A surface rich in lysine and arginine, with hydrophobic side chains lying among them, asks a binder to cover nonpolar atoms while accommodating charges that are otherwise well hydrated. The site studied here, a largely helical face of a DUF4276 family protein from Clostridium, posed that problem to a nanobody. Nothing was measured; all structures and outcomes were computed.

Target sequence: MNKTLGKKKKLAYIFYEGDTEELFYKRIFFKYLRGVPNKTKNLETGTNINKRIASELCYFLNKKENKGLDIYVYAFTDREGMKSDISEFDGEAIKKALNKKQVKKIENIEAIIMIESWFFYDLEGICDYIGLSYTDSLQRTYSNPERLTHKELQGLFRKGTRRQHYIKGEKGFLEKLDIDKIKRKCTALKEGIHMINEDFGLD

Starting nanobody: EVQLVESGGGLVQPGRSLTLSCAASGFTVSDYEMGWYRQAPGKQRELVAAIFLPYIYYADSVKGRFTISRDNAKNSIYLQMNSLRPEDTALYYCAAKDVGDTKYPYWGQGTQVTVSS

Predicted starting complex, target first:
Amino acid sequence: MNKTLGKKKKLAYIFYEGDTEELFYKRIFFKYLRGVPNKTKNLETGTNINKRIASELCYFLNKKENKGLDIYVYAFTDREGMKSDISEFDGEAIKKALNKKQVKKIENIEAIIMIESWFFYDLEGICDYIGLSYTDSLQRTYSNPERLTHKELQGLFRKGTRRQHYIKGEKGFLEKLDIDKIKRKCTALKEGIHMINEDFGLD
Amino acid sequence: EVQLVESGGGLVQPGRSLTLSCAASGFTVSDYEMGWYRQAPGKQRELVAAIFLPYIYYADSVKGRFTISRDNAKNSIYLQMNSLRPEDTALYYCAAKDVGDTKYPYWGQGTQVTVSS
Repeated sequence: MNKTLGKKKKLAYIFYEGDTEELFYKRIFFKYLRGVPNKTKNLETGTNINKRIASELCYFLNKKENKGLDIYVYAFTDREGMKSDISEFDGEAIKKALNKKQVKKIENIEAIIMIESWFFYDLEGICDYIGLSYTDSLQRTYSNPERLTHKELQGLFRKGTRRQHYIKGEKGFLEKLDIDKIKRKCTALKEGIHMINEDFGLD
Repeated sequence: EVQLVESGGGLVQPGRSLTLSCAASGFTVSDYEMGWYRQAPGKQRELVAAIFLPYIYYADSVKGRFTISRDNAKNSIYLQMNSLRPEDTALYYCAAKDVGDTKYPYWGQGTQVTVSS
């Protein structure tokens, strides 16, 4: 045994809501978090994200095998279904409710408006998937992903010759997107992934 | 019942090629991180390549020589091993895990690759 075991193991505990989010974020995590010990939880849907996160962490940290862990919490959230005011996420409320020294960080990474908005950062990939020519007109029409939603994505899919319906949770679509481009162009995602790697000494 | 069955190992001379196959049953390969591991005698098991499309990972020791691929219709993954070297001699395992898991719950039996003159 080393003369000191002083460093506790670190774990990234990652939360997101929804099946499309799970599929997209797992690909991001595979590529960009390979050296980060992590656990993910799909909260699916519901209200009071702060209480749900605190409950999951409390359950996890009460297990004996987890007493030696330092936990870094990252919540991937969005604005869909919320008011346009301040984010519902409140890391200080979660930390206070848990009252656990093991939780070293609680942060959110927020999508505006929703995960499907981010897919438009790879409009060319969408067009290729659905069999639609990638024209200057389409580029102008879909030029601001933060103003687009799943409804615009559904509309774009209906124009395609190969795939005419957007289906939430379809793996084939996500396997064809240029997720590197999306990560690079979406500041929240880029900075969030950088923060996680930096917190685990990986850059 | 989950099963991973490797095949394609053998004895080859340095510089030659082999293709390993891993047929999966009981789960869909596209839902999981699929990987090839190897273990040489007296050494720890090491990750060689992993696939979770659109992304692929390779260990530095095999980049440019080995190619991992996936065939959804056959529910299988493959490892094309070119320019084989004596240090590639090992028992090669197919493995699967959820990307968020810290443990690999599913392993094959392994297939032996021996590179020797």

Numbering is sequential along each chain and follows no antibody scheme. In the starting model, binder Glu33, Ala50, Phe52, Tyr55 and Val99 surrounded target Phe30. Binder Asp31, Glu33 and Asp98 formed salt bridges with target Lys171, Arg34 and Lys26, respectively. Each step altered the best design so far, called the parent sequence.

## Step 1: Y55R, G100V

Y55R with G100V: predicted binding deteriorated sharply versus the parent sequence. Binder Tyr55, in CDR2, had rested against target Arg27, Phe30, Lys31 and Ile179 and hydrogen-bonded to Asp180, while Gly100, in CDR3, grazed a target strand. The variant could not be placed reliably. Repulsion between arginine and its basic neighbours was plausible, but so was crowding by valine.

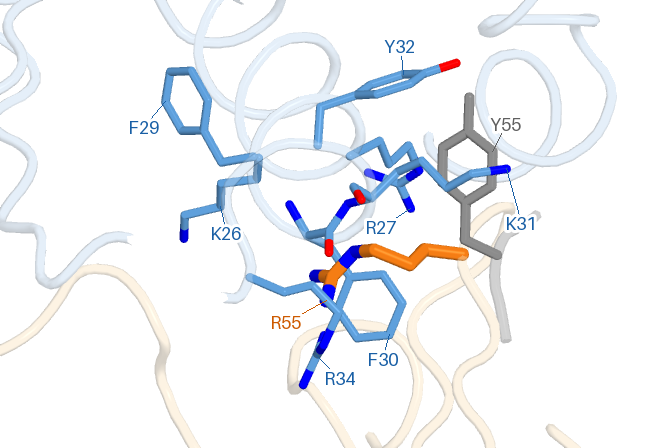
Y55R laid onto the parent pose near target Arg27, Phe30 and Lys31, with the old side chain gray, the new one orange and target residues blue. Throughout, dashed lines are the polar contacts of just the one model drawn; the description keeps to bonds found in a majority of the models.

## Step 2: D101G

With D101G, predicted affinity fell steeply. Binder Asp101 had made no lasting target contact, so contacts did not explain why the variant lacked a dependable pose. A second consecutive glycine may have loosened CDR3.

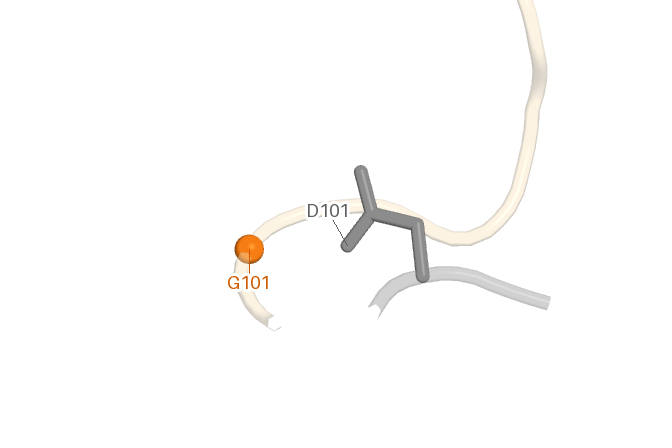
D101G laid onto the parent pose, with no target residue near enough to draw.

## Step 3: Y55K, G100S

For Y55K with G100S, the model expected binding to fall a long way, and no credible complex emerged. As in step 1, a cation replaced the binder's tyrosine beside target Arg27 and Lys31 while Gly100 acquired a side chain, so the two effects remained entangled.

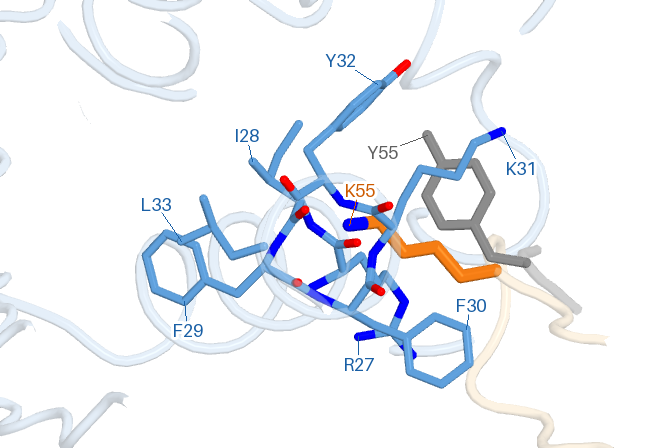
Y55K laid onto the parent pose near target Arg27, Phe30 and Lys31.

## Step 4: I56T, K103I

Binding was computed for I56T with K103I, and the result was a gain over the parent sequence. In CDR3, Lys103 had lacked a steady partner, whereas Ile103 lay against target Leu11 and Phe60. Binder position 56 only brushed target Phe30, before and after.

The new nonpolar contact and the removal of a cation may have outweighed several lost CDR2 contacts, although neither substitution was tested alone. Both were carried forward.

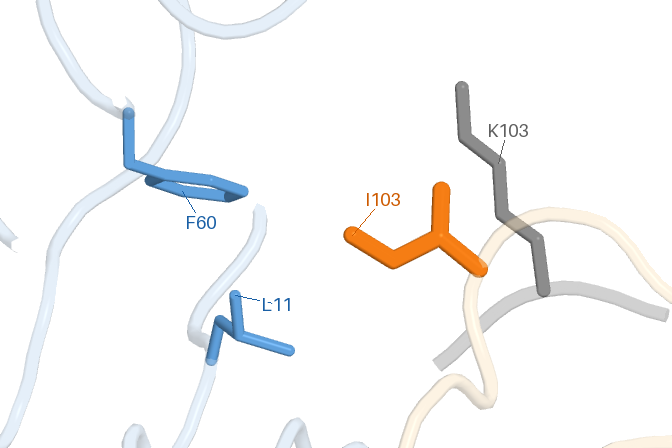
K103I beside target Leu11 and Phe60, with the old binder laid onto the new pose.

## Step 5: S30W, Y104K

The computed verdict on S30W with Y104K was a severely impaired binder. Ser30, in CDR1, had grazed target Lys171, and Tyr104, in CDR3, had no regular partner. With so little contact to lose and no trustworthy new pose, the cause stayed unclear.

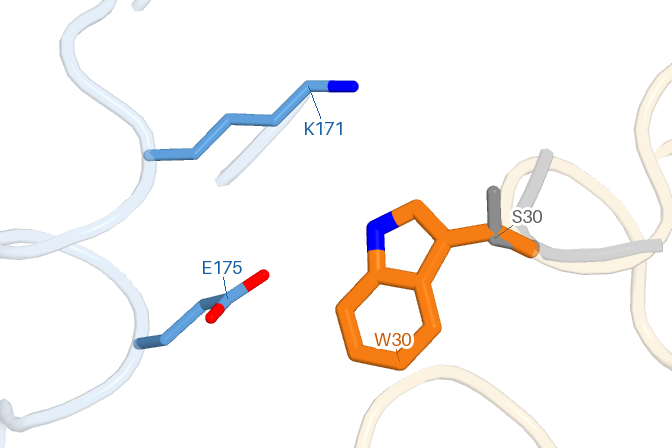
S30W near target Lys171 and Glu175.

## Step 6: Y57Q, D101G

For Y57Q with D101G, expected binding was far weaker than that of the parent sequence. Binder Tyr57 had lain against target Arg34, and in this parent binder Asp101 formed a salt bridge with target Lys39. The variant found no convincing position. Because D101G had already done badly alone, the glutamine could not be judged.

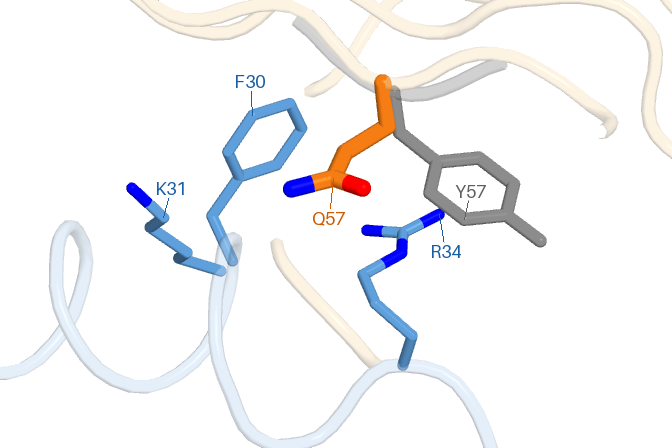
Y57Q near target Phe30, Lys31 and Arg34.

## Step 7: A50S

A50S: modelled binding deteriorated greatly. The methyl group of binder Ala50, in CDR2, had touched target Phe30, and serine left the pose unresolved. Burying a hydroxyl against that ring probably cost hydration without supplying a good hydrogen bond in return.

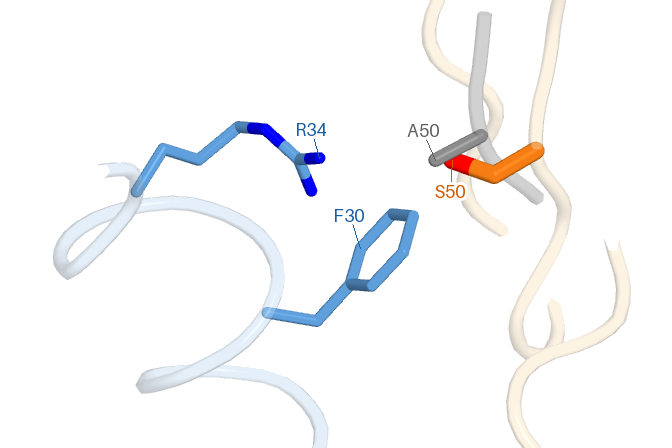
A50S near target Phe30 and Arg34.

## Step 8: L53V, P54K

With L53V and P54K, predicted affinity rose. In CDR2, Leu53 had only skimmed target Arg27 and Glu175, whereas Val53 settled against Glu175. Binder Lys54 exchanged proline's packing on that glutamate for a hydrogen bond to its backbone, and binder Tyr55 lost contact with target Lys31. The loop may have fitted more comfortably, but the credit belonged to the pair. Both substitutions were kept.

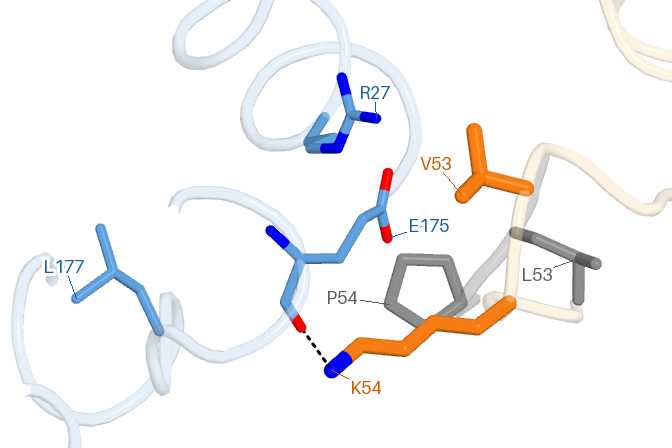
L53V and P54K near target Arg27, Glu175 and Leu177.

## Step 9: S30Y

For S30Y, the model expected binding to hold. Binder Ser30 by now had no persistent contact, and tyrosine added a hydrogen bond to target Glu175. That bond may merely have replaced one to water. Serine was retained.

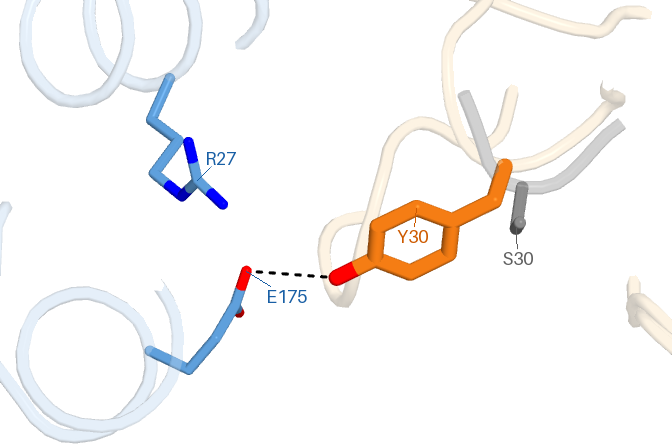
S30Y near target Arg27 and Glu175.

## Step 10: T56Y

Binding was computed for T56Y, and the result was approximate parity with the parent sequence. Both side chains only grazed target Phe30, suggesting that this CDR2 position contributed little directly. Threonine stayed.

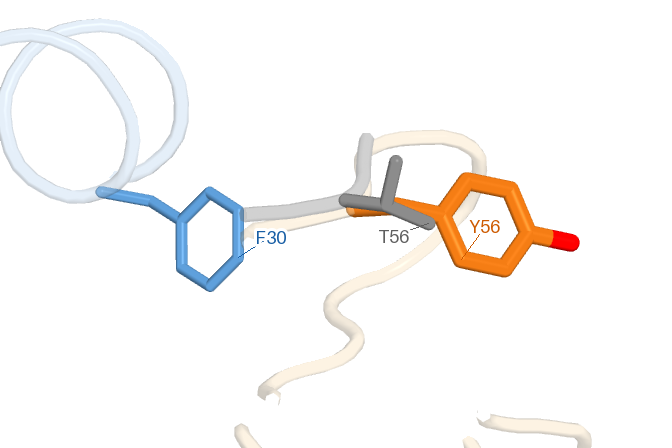
T56Y near target Phe30.

## Step 11: F52V

The predicted verdict on F52V was a much poorer binder. Phe52, in CDR2, had spanned target Lys26, Arg27 and Phe30, and valine gave no reliable complex. An aromatic ring can cover both another ring and the aliphatic stems of basic residues, and valine was probably too short to do so.

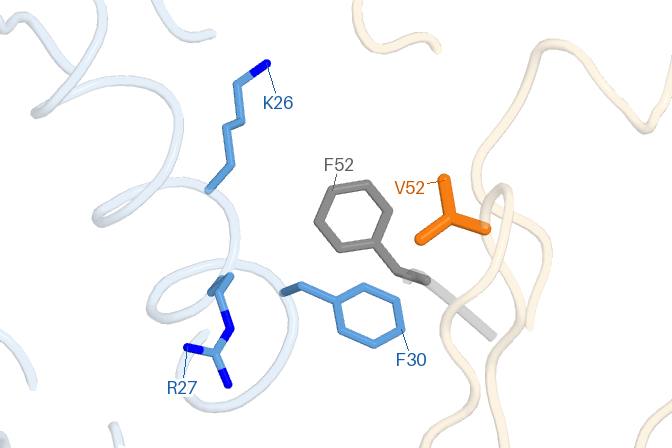
F52V near target Lys26, Arg27 and Phe30.

## Step 12: G100Y

For G100Y, expected binding was much weaker. Binder Gly100 had shared a backbone-to-backbone hydrogen bond with target Thr40. Tyrosine made no stable contact, and the salt bridge from binder Asp98 to target Lys26 also vanished. Having no side chain probably let glycine bring CDR3 close to the target strand.

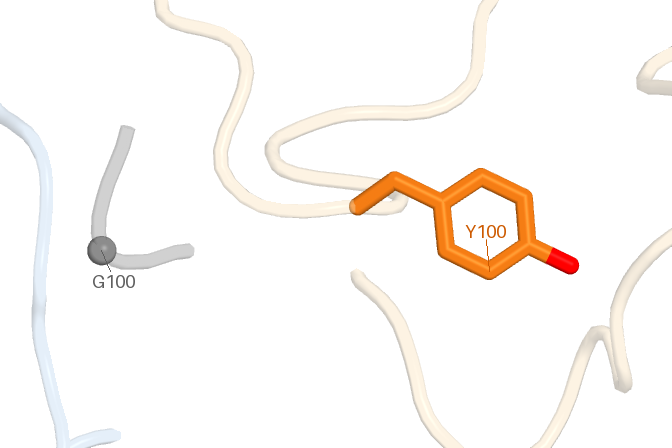
G100Y, with the old binder laid onto the new pose and no target residue near enough to draw.

## Step 13: I103L, Y104W

I103L with Y104W: predicted binding deteriorated versus the parent sequence. Binder position 103 traded target Leu11 for the terminal Met1, and position 104 lost its glancing contact with target Glu65 and Asn66. A chain end may have offered poorer support than a strand, though either substitution could have been responsible.

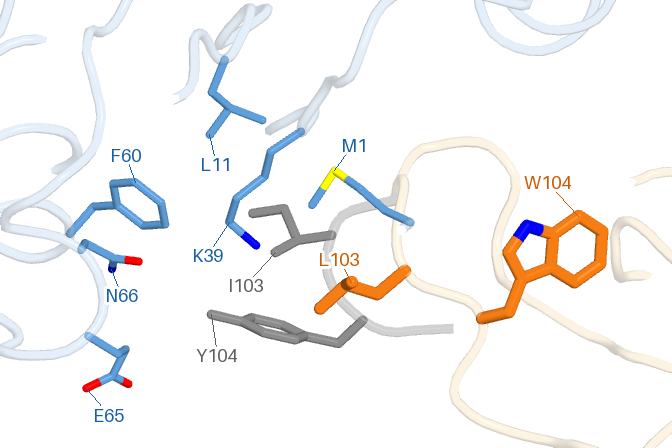
I103L and Y104W near target Met1, Leu11, Glu65 and Asn66.

## Step 14: Y55D

With Y55D, modelled affinity rose. Binder Tyr55 had contacted target Arg27, Phe30 and Ile179. Aspartate gave up Ile179, stayed against Phe30 and formed a salt bridge with Arg27.

Nearby, binder Phe52 reached target Leu23, and binder Lys54 moved its hydrogen bond from the backbone of target Glu175 to that of Lys176. Charge pairing and the added packing apparently outweighed two costs: Lys54 now sat near the like charge of target Arg27, and binder Thr102 lost its hydrogen bonds to target Asn38. The substitution was carried forward.

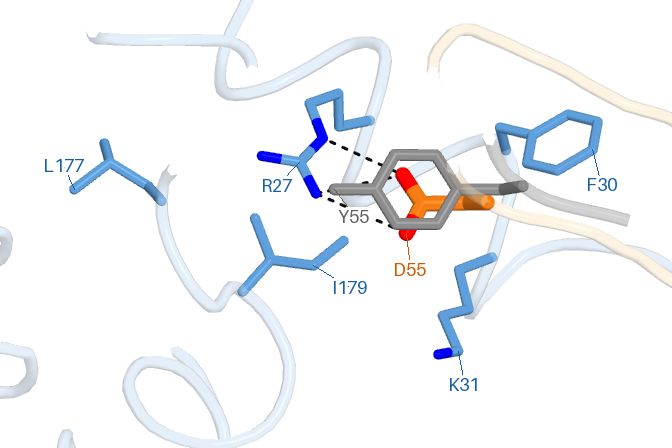
Y55D near target Arg27, Phe30 and Ile179.

## Step 15: E33W, V99W

For E33W with V99W, the model expected binding to fall. In a shifted pose, binder Trp33 touched target Phe29 and Phe30, while binder Trp99 left Phe30 and spread over target Tyr16, Tyr25, Lys26, Phe29 and Thr40. The salt bridges to target Arg34 and Lys26 were lost, and the broader packing seemingly did not repay them.

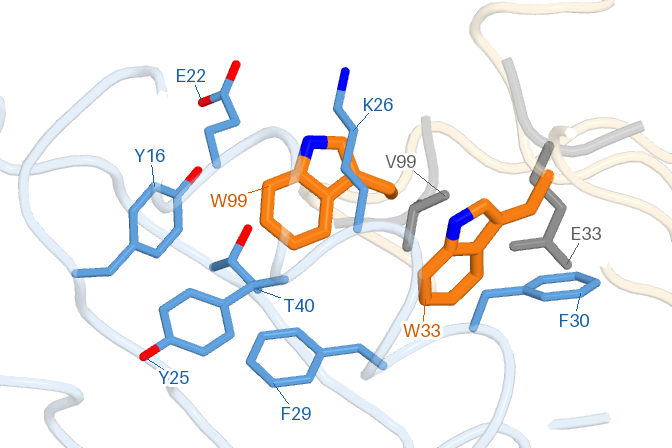
E33W and V99W near target Tyr16, Tyr25, Lys26, Phe29 and Phe30.

## Step 16: Y57E, V99Q

Binding was computed for Y57E with V99Q, and the result was a large loss. Binder Glu57 lay against target Phe30 and Arg34 without forming a salt bridge. Binder Gln99 kept valine's contact with target Lys26 but not with Phe30, and binder Phe52 left target Leu23. Polar groups may have been ill suited to the rim of this hydrophobic patch.

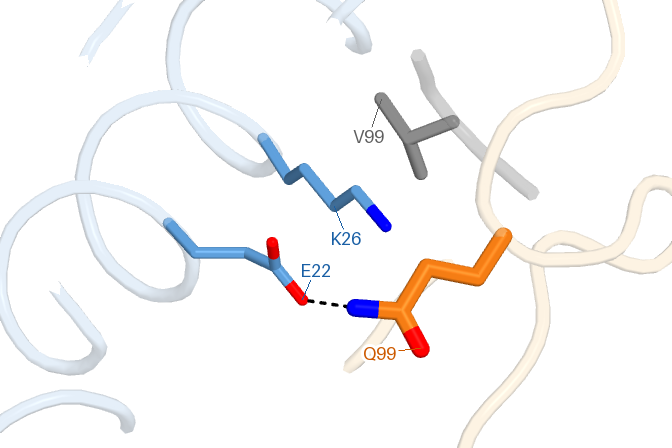
V99Q near target Glu22 and Lys26, with the old binder laid onto the new pose.

## Step 17: D55F

The computed verdict on D55F was a badly impaired binder. Phenylalanine touched target Arg27, Phe30 and Glu175 but could not keep aspartate's salt bridge. The pose moved, separating binder Asp31 from target Lys171 and binder Phe52 from target Leu23 and Arg27. New polar contacts, including a salt bridge from binder Lys54 to target Glu175, did not appear to compensate. Like step 14, this suggested that negative charge suited binder position 55 better than a ring.

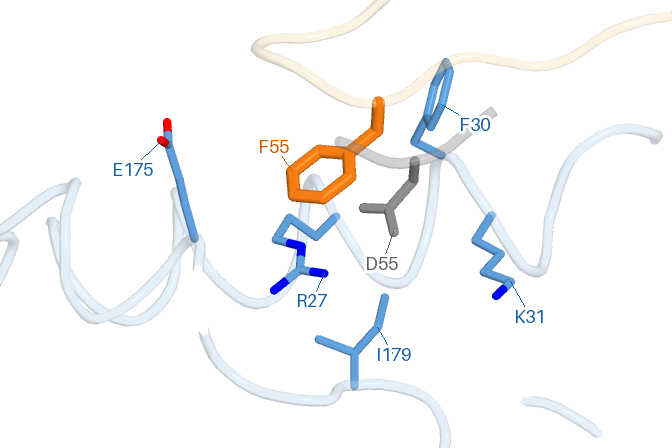
D55F near target Arg27, Phe30 and Glu175.

## Step 18: F52V, G100L

For F52V with G100L, expected binding was far weaker than that of the parent sequence. In a displaced pose, binder Val52 kept target Lys26 and Phe30 but lost Leu23 and Arg27. Binder Leu100 met target Glu22 instead of bonding to Thr40, and the salt bridge to target Lys26 broke. These losses were consistent with steps 11 and 12.

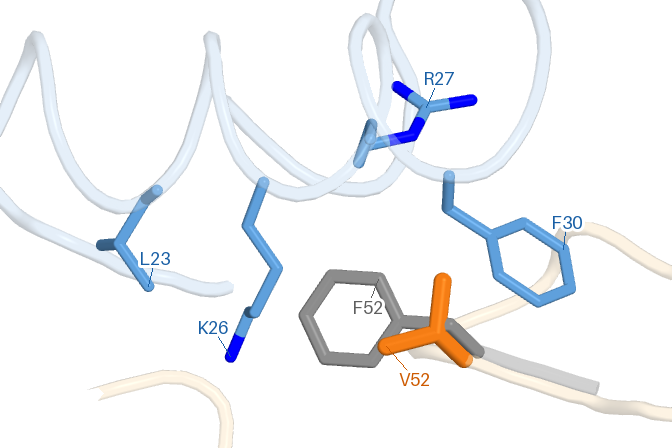
F52V near target Leu23, Lys26, Arg27 and Phe30.

## The final design

The best design came from step 14 and carried L53V, P54K, Y55D, I56T and K103I. It was predicted to bind far better than the starting nanobody, with a confidently modelled interface.

Final sequence: EVQLVESGGGLVQPGRSLTLSCAASGFTVSDYEMGWYRQAPGKQRELVAAIFVKDTYYADSVKGRFTISRDNAKNSIYLQMNSLRPEDTALYYCAAKDVGDTIYPYWGQGTQVTVSS

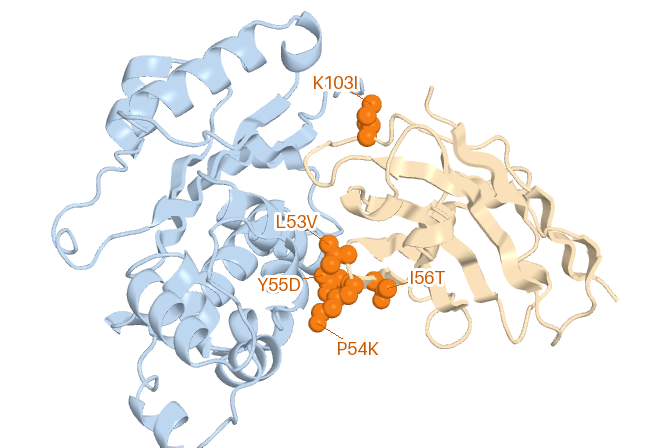
The final complex, with the target pale blue, the binder pale orange and side chains that differ from the start as orange spheres.

The predictions favored a nonpolar core around target Phe30, built from an aromatic ring at binder position 52, a small alanine at 50 and valine at 99, with Tyr57 alongside target Arg34. Around that core they favored acids: binder Asp31, Glu33, Asp55 and Asp98 paired with target Lys171, Arg34, Arg27 and Lys26, although only position 55 was tested alone.

In the binder's CDR3, they favored glycine at 100 and aspartate over glycine at 101. Val53 with Lys54, and Thr56 with Ile103, were supported only as pairs, while positions 30 and 56 accepted tyrosine without benefit. The predictions argued against shrinking binder Phe52, adding a hydroxyl at 50, placing a side chain at 100 or trading salt bridges for aromatic bulk, and less certainly against a positive charge at 55.